Side-chain replacements in an antibody Fv designed against a PilZ domain-containing protein

The target was a PilZ domain-containing protein from Pontibacillus: MYYKRNEPFRYTFGTPISGVIQKAESEKEPHTYEAKILDLSQHGAKIEVVHTEKWDSDTPVLIQFTLLEEEFVANGIVKWHKLLGSTHLYGLDLETSEEWRKSLINTLKQVARNNL

The starting Fv, numbered sequentially along each chain, was: VH: QVQLQQSDAELVKPGASVKISCKASGYTRTPLSAHWAKQKPEQGLEWIGYINLYLPVEKYNEKFKGKATLTADKSSSTAYMQLNSLTSEDSAVYFCKRIPKKHWGQGTTLTVSS VL: DIQMTQSPASLSVSVGETVTITCRASENINKKIAWYQQKQGKSPQLLVYAASILADGVPSRFSGSGSGTQYSLKINSLQSEDFGSYYCQHSIIFLLTFGGGTRLEIK

In silico complex, binder last:
Amino acid sequence: MYYKRNEPFRYTFGTPISGVIQKAESEKEPHTYEAKILDLSQHGAKIEVVHTEKWDSDTPVLIQFTLLEEEFVANGIVKWHKLLGSTHLYGLDLETSEEWRKSLINTLKQVARNNL
Amino acid sequence: QVQLQQSDAELVKPGASVKISCKASGYTRTPLSAHWAKQKPEQGLEWIGYINLYLPVEKYNEKFKGKATLTADKSSSTAYMQLNSLTSEDSAVYFCKRIPKKHWGQGTTLTVSS
Amino acid sequence: DIQMTQSPASLSVSVGETVTITCRASENINKKIAWYQQKQGKSPQLLVYAASILADGVPSRFSGSGSGTQYSLKINSLQSEDFGSYYCQHSIIFLLTFGGGTRLEIK
């Protein structure tokens, strides 16, 4: 029994990891927010942000996070948004290079191996 | 190979300013951020602040606001810390720490003496 | 902010003994803790990260454990090269908090 070759590796964290996020390519100096990253894949992220802004679909963003011993930064686009009380939940599509994706997958495998 | 190189030890007079550097080299993926810490002789480590080289994010320990100013040069992967209005209480070893591999620089000894 | 309380502050032990150093966090830190060894005059060296993951090249006599607010570094069969200072460190992307340190002296 084996998995399909083209299914994305997606990891849901038991405890969200910390990151920072802002709107990309803004005419104003964008505010940088703390983000909690709930899950990650090679091309996407699900995050929580507590802020007074509301980012609609297609809002360009820049996100950075640290996972174990590695730092990651990526441009992305908001794909969907939900408001849960005072917390904004965003689904992001990430623009990533092949090297970025290899590093992320290797790191996520280590996270999974250690139940983190 | 991978290195975090800090600038050389400094001997300075009270009231002066100093700028300490921390250059990353040899990384496959250039470090995106730096932390700075202070350690007086025979004492523990004290966090000074954080700077991001890609995003306009700086965070300071409240104790060091006004004392330390963090800057960076993304193109050379170099983080800088400027310490102002130096007194003998600023005499310490200062470390930079870059997040990939949790690497520490070798430390920069600052001596503030009349 | 989160405080890290490290104990003991110092410890004298013989080679071959087992040592445990503890850190208590003021709130749940979800295993976001690292342990460092620092020899006099040197920079800190990573031993353990993510509470229990041993860094590359670190001898297996070192181990980390814990969850929630309580964490430990254990050194089995202590060797003479293990003397020095030990620090726990909690971190998030833009904030570090250090424990007060433990000076380990070998008799």

Every statement about binding rested on a computed assessment of a predicted structure, and neither structures nor outcomes were measured.

The first mutant carried heavy-chain Arg29→Leu. The arginine had formed a salt bridge with target Glu70 and hydrogen bonds to target Ser103 and the Glu71 backbone. For binding to the target, the replacement was predicted to be detrimental. No reliable pose emerged, but leucine presumably could not replace those polar interactions.

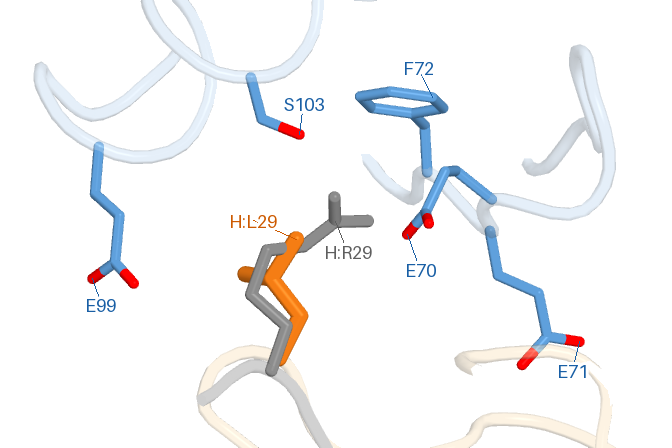
Heavy-chain Arg29→Leu near target Glu70, Glu71 and Ser103, with the old side chain gray, the new orange and target residues blue. In every panel, a dashed line is a polar contact in that particular model; only those that persist from model to model count as bonds in the text.

Heavy-chain Leu55→Phe and Pro100→Tyr came together. The leucine had rested against target Gln22, Leu62 and Gln64, and the proline against target Glu71. Placed in the running best, the pair seemed unfavorable to predicted binding. The complex could not be modelled with confidence; either aromatic ring may have been too bulky.

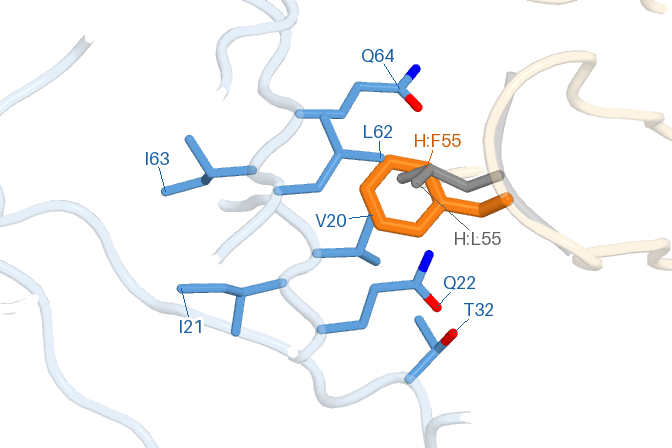
Heavy-chain Leu55→Phe near target Gln22, Leu62 and Gln64.

The next mutant combined heavy-chain Arg29→Met and Ser33→Gly with light-chain Ala50→Leu. The old residues had, respectively, paired with target Glu70, hydrogen-bonded to Glu71 and touched Leu116. Swapped into the running best, these changes impaired modelled binding. The pose was uncertain, although losing the arginine again offered a plausible explanation.

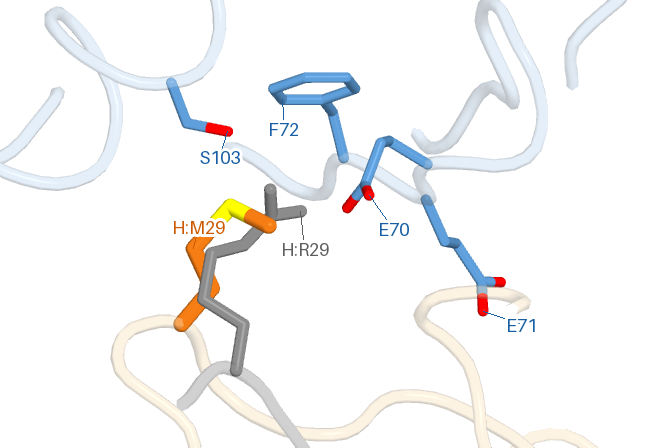
Heavy-chain Arg29→Met near target Glu70, Glu71 and Ser103.

Heavy-chain Val57→Leu lengthened a side chain lying against target Thr32. Predicted binding strength was higher than for the running best, and the replacement was kept. Leucine retained Thr32 and also reached target Val20, suggesting a benefit from wider nonpolar contact.

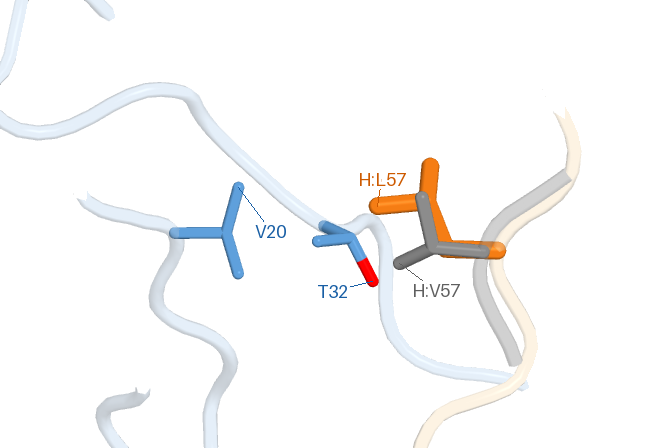
Heavy-chain Val57→Leu near target Val20 and Thr32.

Light-chain Ala50→Leu was then tried alone, where alanine now only grazed target Leu68 and Leu116. For computed binding, it was strongly detrimental. No dependable pose was obtained, perhaps because the site had room only for a small residue.

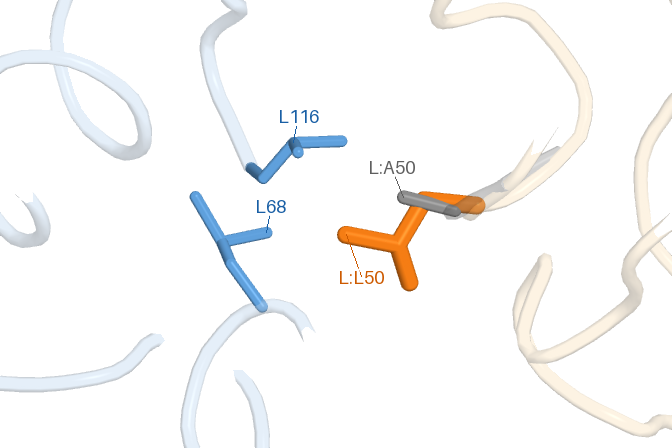
Light-chain Ala50→Leu near target Leu68 and Leu116.

Heavy-chain Leu32→His altered a residue that contacted target Gln64, Glu71 and Val73 and hydrogen-bonded to Glu71 through its backbone. In the running best, it seemed unfavorable to predicted binding. Histidine made no lasting target contact, so its polar ring was probably a poor substitute for the packing that leucine supplied here.

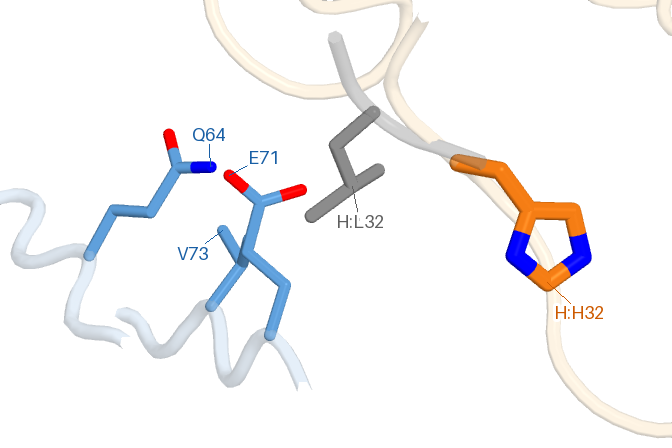
Heavy-chain Leu32→His near target Gln64, Glu71 and Val73.

Heavy-chain Pro100→Gly and Lys101→Ser changed CDR-H3, where the proline had brushed target Glu69, Glu70 and Glu71, and the lysine only Glu69. Swapped in, they did not appreciably alter modelled binding and were not kept. Glycine grazed target Glu69 and serine had no stable partner; apparently the old side chains had contributed little.

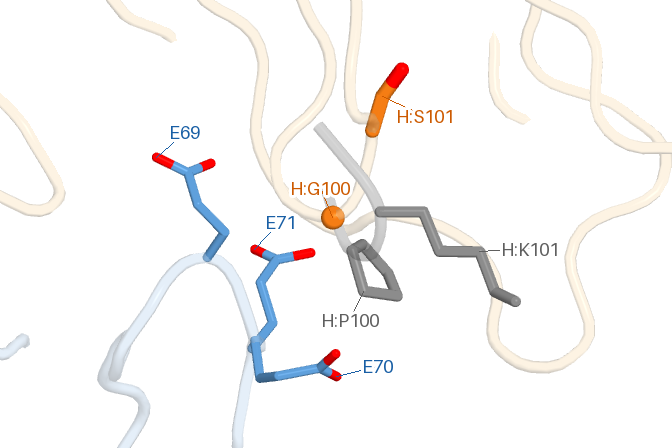
Heavy-chain Pro100→Gly and Lys101→Ser near target Glu69, Glu70 and Glu71.

Heavy-chain Leu32→His returned alongside heavy-chain Pro56→Arg. The leucine had contacted target Gln64, Glu71 and Val73, while the proline had scarcely reached target Gln22 and Thr32. Predicted binding strength was lower than for the running best. Histidine preserved the backbone bond and the Val73 contact, but arginine found no steady partner, and heavy-chain Leu57 left target Val20. Reduced packing may have explained the decline.

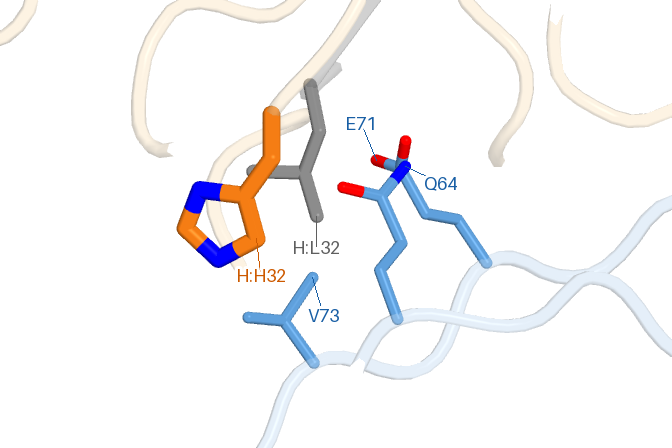
Heavy-chain Leu32→His beside target Gln64, Glu71 and Val73.

Another mutant paired heavy-chain Tyr54→Lys with Pro56→Arg. The tyrosine had lain against target Leu62 and Val73, and the proline had skimmed Gln22 and Thr32. For binding, the pair was predicted to be beneficial, and both were carried forward. Lysine kept the tyrosine's partners, while arginine hydrogen-bonded to the backbone of target Ser26 and Lys28 and rested on Pro30. Heavy-chain Tyr50 gained a hydrogen bond to target Glu71 as heavy-chain Leu32 withdrew from Glu71 and Gln64. Added positive charge probably suited this acidic surface, though neither replacement could be credited alone.

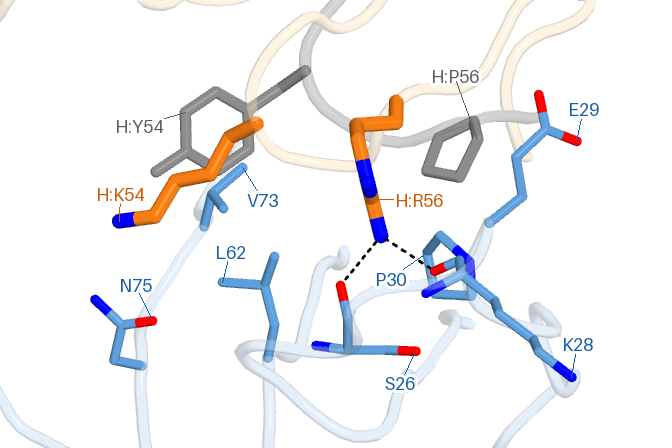
Heavy-chain Pro56→Arg and Tyr54→Lys near target Ser26, Lys28, Pro30, Leu62 and Val73.

Heavy-chain Arg56→Glu reversed the charge of the residue holding target Ser26, Lys28 and Pro30. Placed in the running best, it seemed highly unfavorable to computed binding. Glutamate made no persistent contact, and heavy-chain Leu55 lost its backbone bond to target Gln22. A carboxylate cannot donate hydrogen bonds to backbone carbonyls, and target Glu27 and Glu29 may have repelled it.

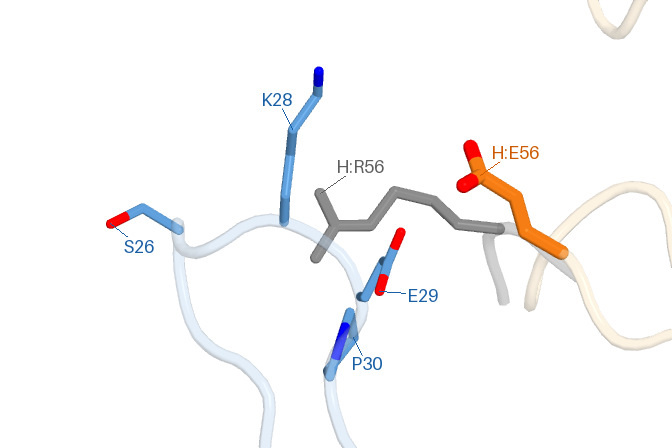
Heavy-chain Arg56→Glu near target Ser26, Lys28, Glu29 and Pro30.

Heavy-chain Pro100→Gly was next combined with light-chain Phe94→Asn. The proline had lightly touched target Glu70 and Glu71, and the phenylalanine had covered target Val20 and Gln64. Swapped into the running best, the changes boosted predicted binding and were retained. Asparagine and heavy-chain Tyr50 both hydrogen-bonded to target Gln64. Glycine made only glancing contacts, but heavy-chain Lys101 gained a salt bridge with target Glu70. Polar partners for Gln64, a more flexible loop, or both may have helped.

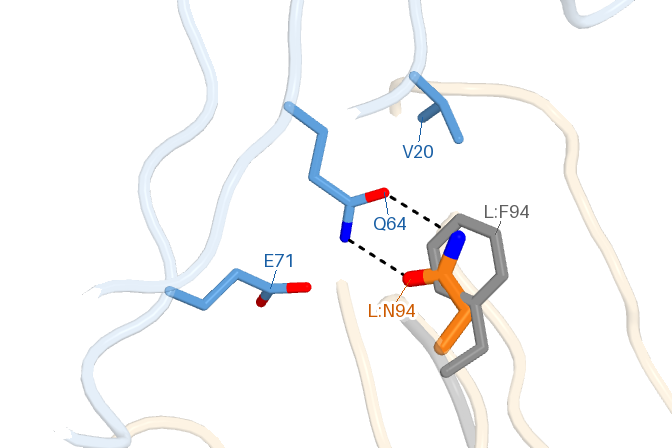
Light-chain Phe94→Asn near target Val20, Gln64 and Glu71.

Heavy-chain Ser33→Tyr came with light-chain Ile53→Leu. The serine had hydrogen-bonded to target Glu71, and the isoleucine had sat against target Leu68 and Asn114. Expected binding strength was far lower than for the running best. The pose shifted, leaving tyrosine just touching target Val73 and leucine without a steady partner, while heavy-chain Tyr50 lost its bonds to target Gln64 and Glu71. Crowding by the new ring was a plausible cause, but it was not isolated.

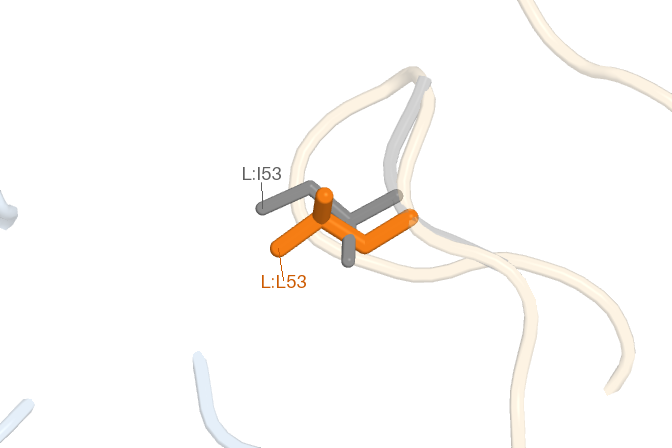
Light-chain Ile53→Leu, with the old binder laid onto the new pose and no target residue close enough to draw.

Heavy-chain Tyr50→Phe removed the hydroxyl from a residue hydrogen-bonded to target Gln64 and Glu71. For binding to the target, this was predicted to be detrimental. Phenylalanine hardly touched either residue, and heavy-chain Lys101 lost its salt bridge with target Glu70. Since the ring was unchanged, the hydroxyl's bonds probably mattered.

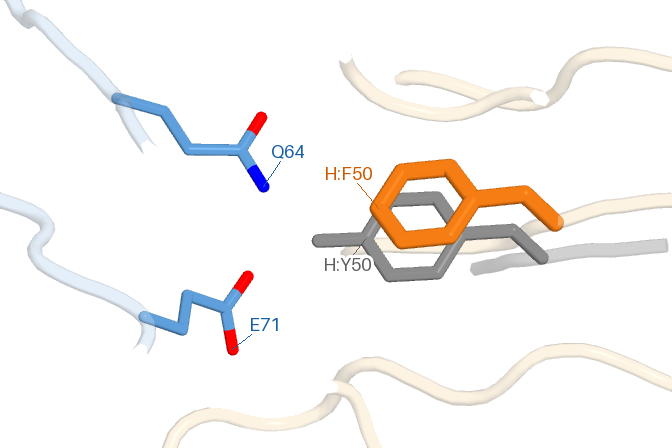
Heavy-chain Tyr50→Phe near target Gln64 and Glu71.

Heavy-chain Ile99→Gly was joined by light-chain Ala55→Lys. The isoleucine had only grazed target Glu71, and the alanine had no regular target contact. In the running best, the pair seemed favorable to modelled binding and was kept. Neither new residue gained a contact, but heavy-chain Lys102 and light-chain Tyr49 settled against target Glu69, while heavy-chain Tyr50 lost its bond to target Gln64. These contacts did not clearly explain the gain.

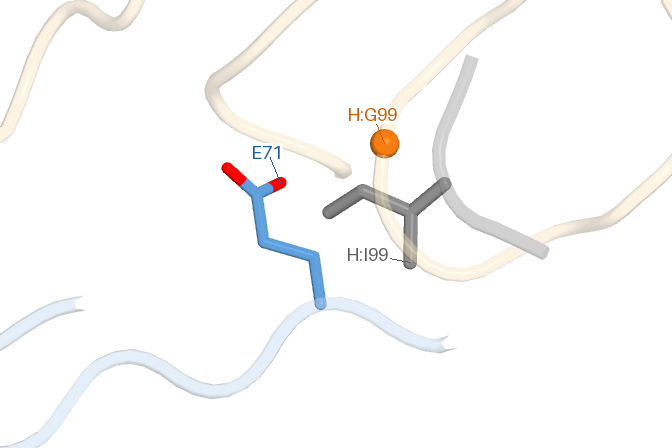
Heavy-chain Ile99→Gly near target Glu71.

Heavy-chain Arg29→Gly, Arg56→Glu and Leu57→Pro were introduced together. Arg56 had held target Ser26, Lys28 and Pro30, whereas Arg29 and Leu57 now merely brushed target Glu99 and Thr32, respectively. Swapped in, the changes severely impaired predicted binding. Glutamate skimmed target Thr32, the other two made no stable contact, and heavy-chain Tyr50 and Asn52 lost hydrogen bonds to target Glu71. Given its earlier effect, the charge reversal may have sufficed.

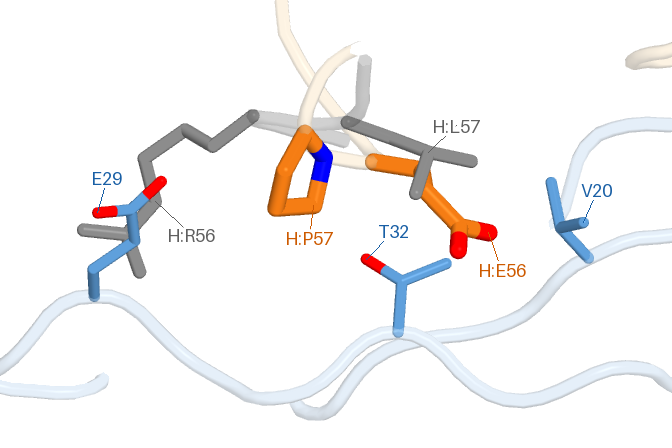
Heavy-chain Arg56→Glu and Leu57→Pro near target Val20, Glu29 and Thr32, with the old binder laid onto the new pose.

Heavy-chain Leu32→His and Lys101→Ser were combined with light-chain Ile93→Leu. Neither heavy-chain residue now had a steady target contact, while the isoleucine lay against target Ser18 and Glu34. Predicted binding strength was higher than for the running best, and all three were retained. Histidine met target Val73, serine grazed Glu69, and the new leucine added target Gly19 to the isoleucine's contacts. Heavy-chain Arg29 regained its bonds to target Glu70 and the Glu71 backbone. Histidine may have been tolerated this time because Leu32 had no packing left to lose, although the individual contributions remained unresolved.

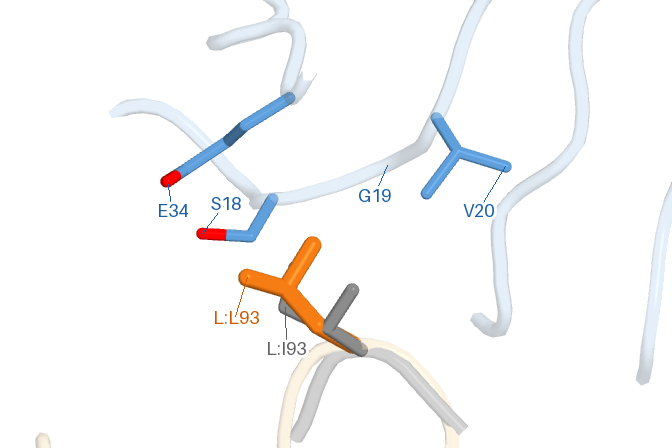
Light-chain Ile93→Leu near target Ser18, Gly19 and Glu34.

This mutant was the best overall, with a confidently modelled interface and predicted binding far better than at the start. Its sequence was: VH: QVQLQQSDAELVKPGASVKISCKASGYTRTPHSAHWAKQKPEQGLEWIGYINLKLRLEKYNEKFKGKATLTADKSSSTAYMQLNSLTSEDSAVYFCKRGGSKHWGQGTTLTVSS VL: DIQMTQSPASLSVSVGETVTITCRASENINKKIAWYQQKQGKSPQLLVYAASILKDGVPSRFSGSGSGTQYSLKINSLQSEDFGSYYCQHSILNLLTFGGGTRLEIK

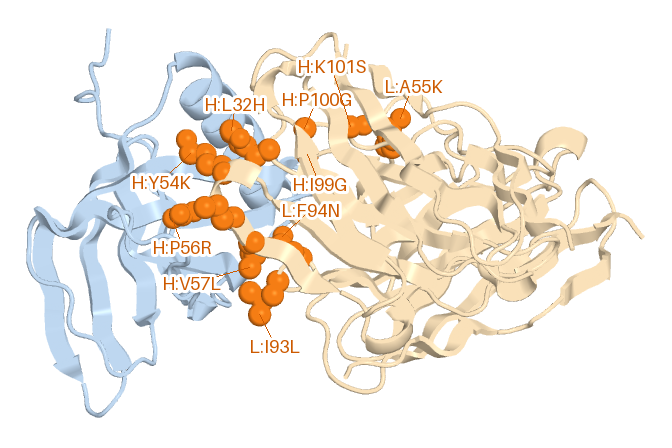
The final complex, with the target pale blue, the binder pale orange and side chains differing from the start as orange spheres.

Taken together, the predictions favored basic residues and hydrogen-bond donors facing target Glu69, Glu70 and Glu71. In the heavy chain, Lys97 paired with the first and Arg29 with the second, while Ser33, Tyr50 and Asn52 bonded to the third. Heavy-chain Arg56 held the backbone of the target loop around Lys28, and light-chain Asn94 offered an amide to target Gln64. The favored packing was largely aliphatic: heavy-chain Lys54 and Leu55 against target Leu62 and Val73, heavy-chain Leu57 against target Thr32, and light-chain Leu93 against target Ser18. Light-chain Ile53, with the ring of Tyr49, covered target Leu68.

The predictions argued most strongly against glutamate at heavy-chain position 56 and leucine in place of the small light-chain Ala50, and also against losing the charge of heavy-chain Arg29 or the hydroxyl of heavy-chain Tyr50. Aromatic residues at heavy-chain positions 33, 55 and 100 fared poorly, although they were tested only in combinations. Histidine at heavy-chain position 32 depended on context, appearing in a favored design only after the leucine there had disengaged from the target.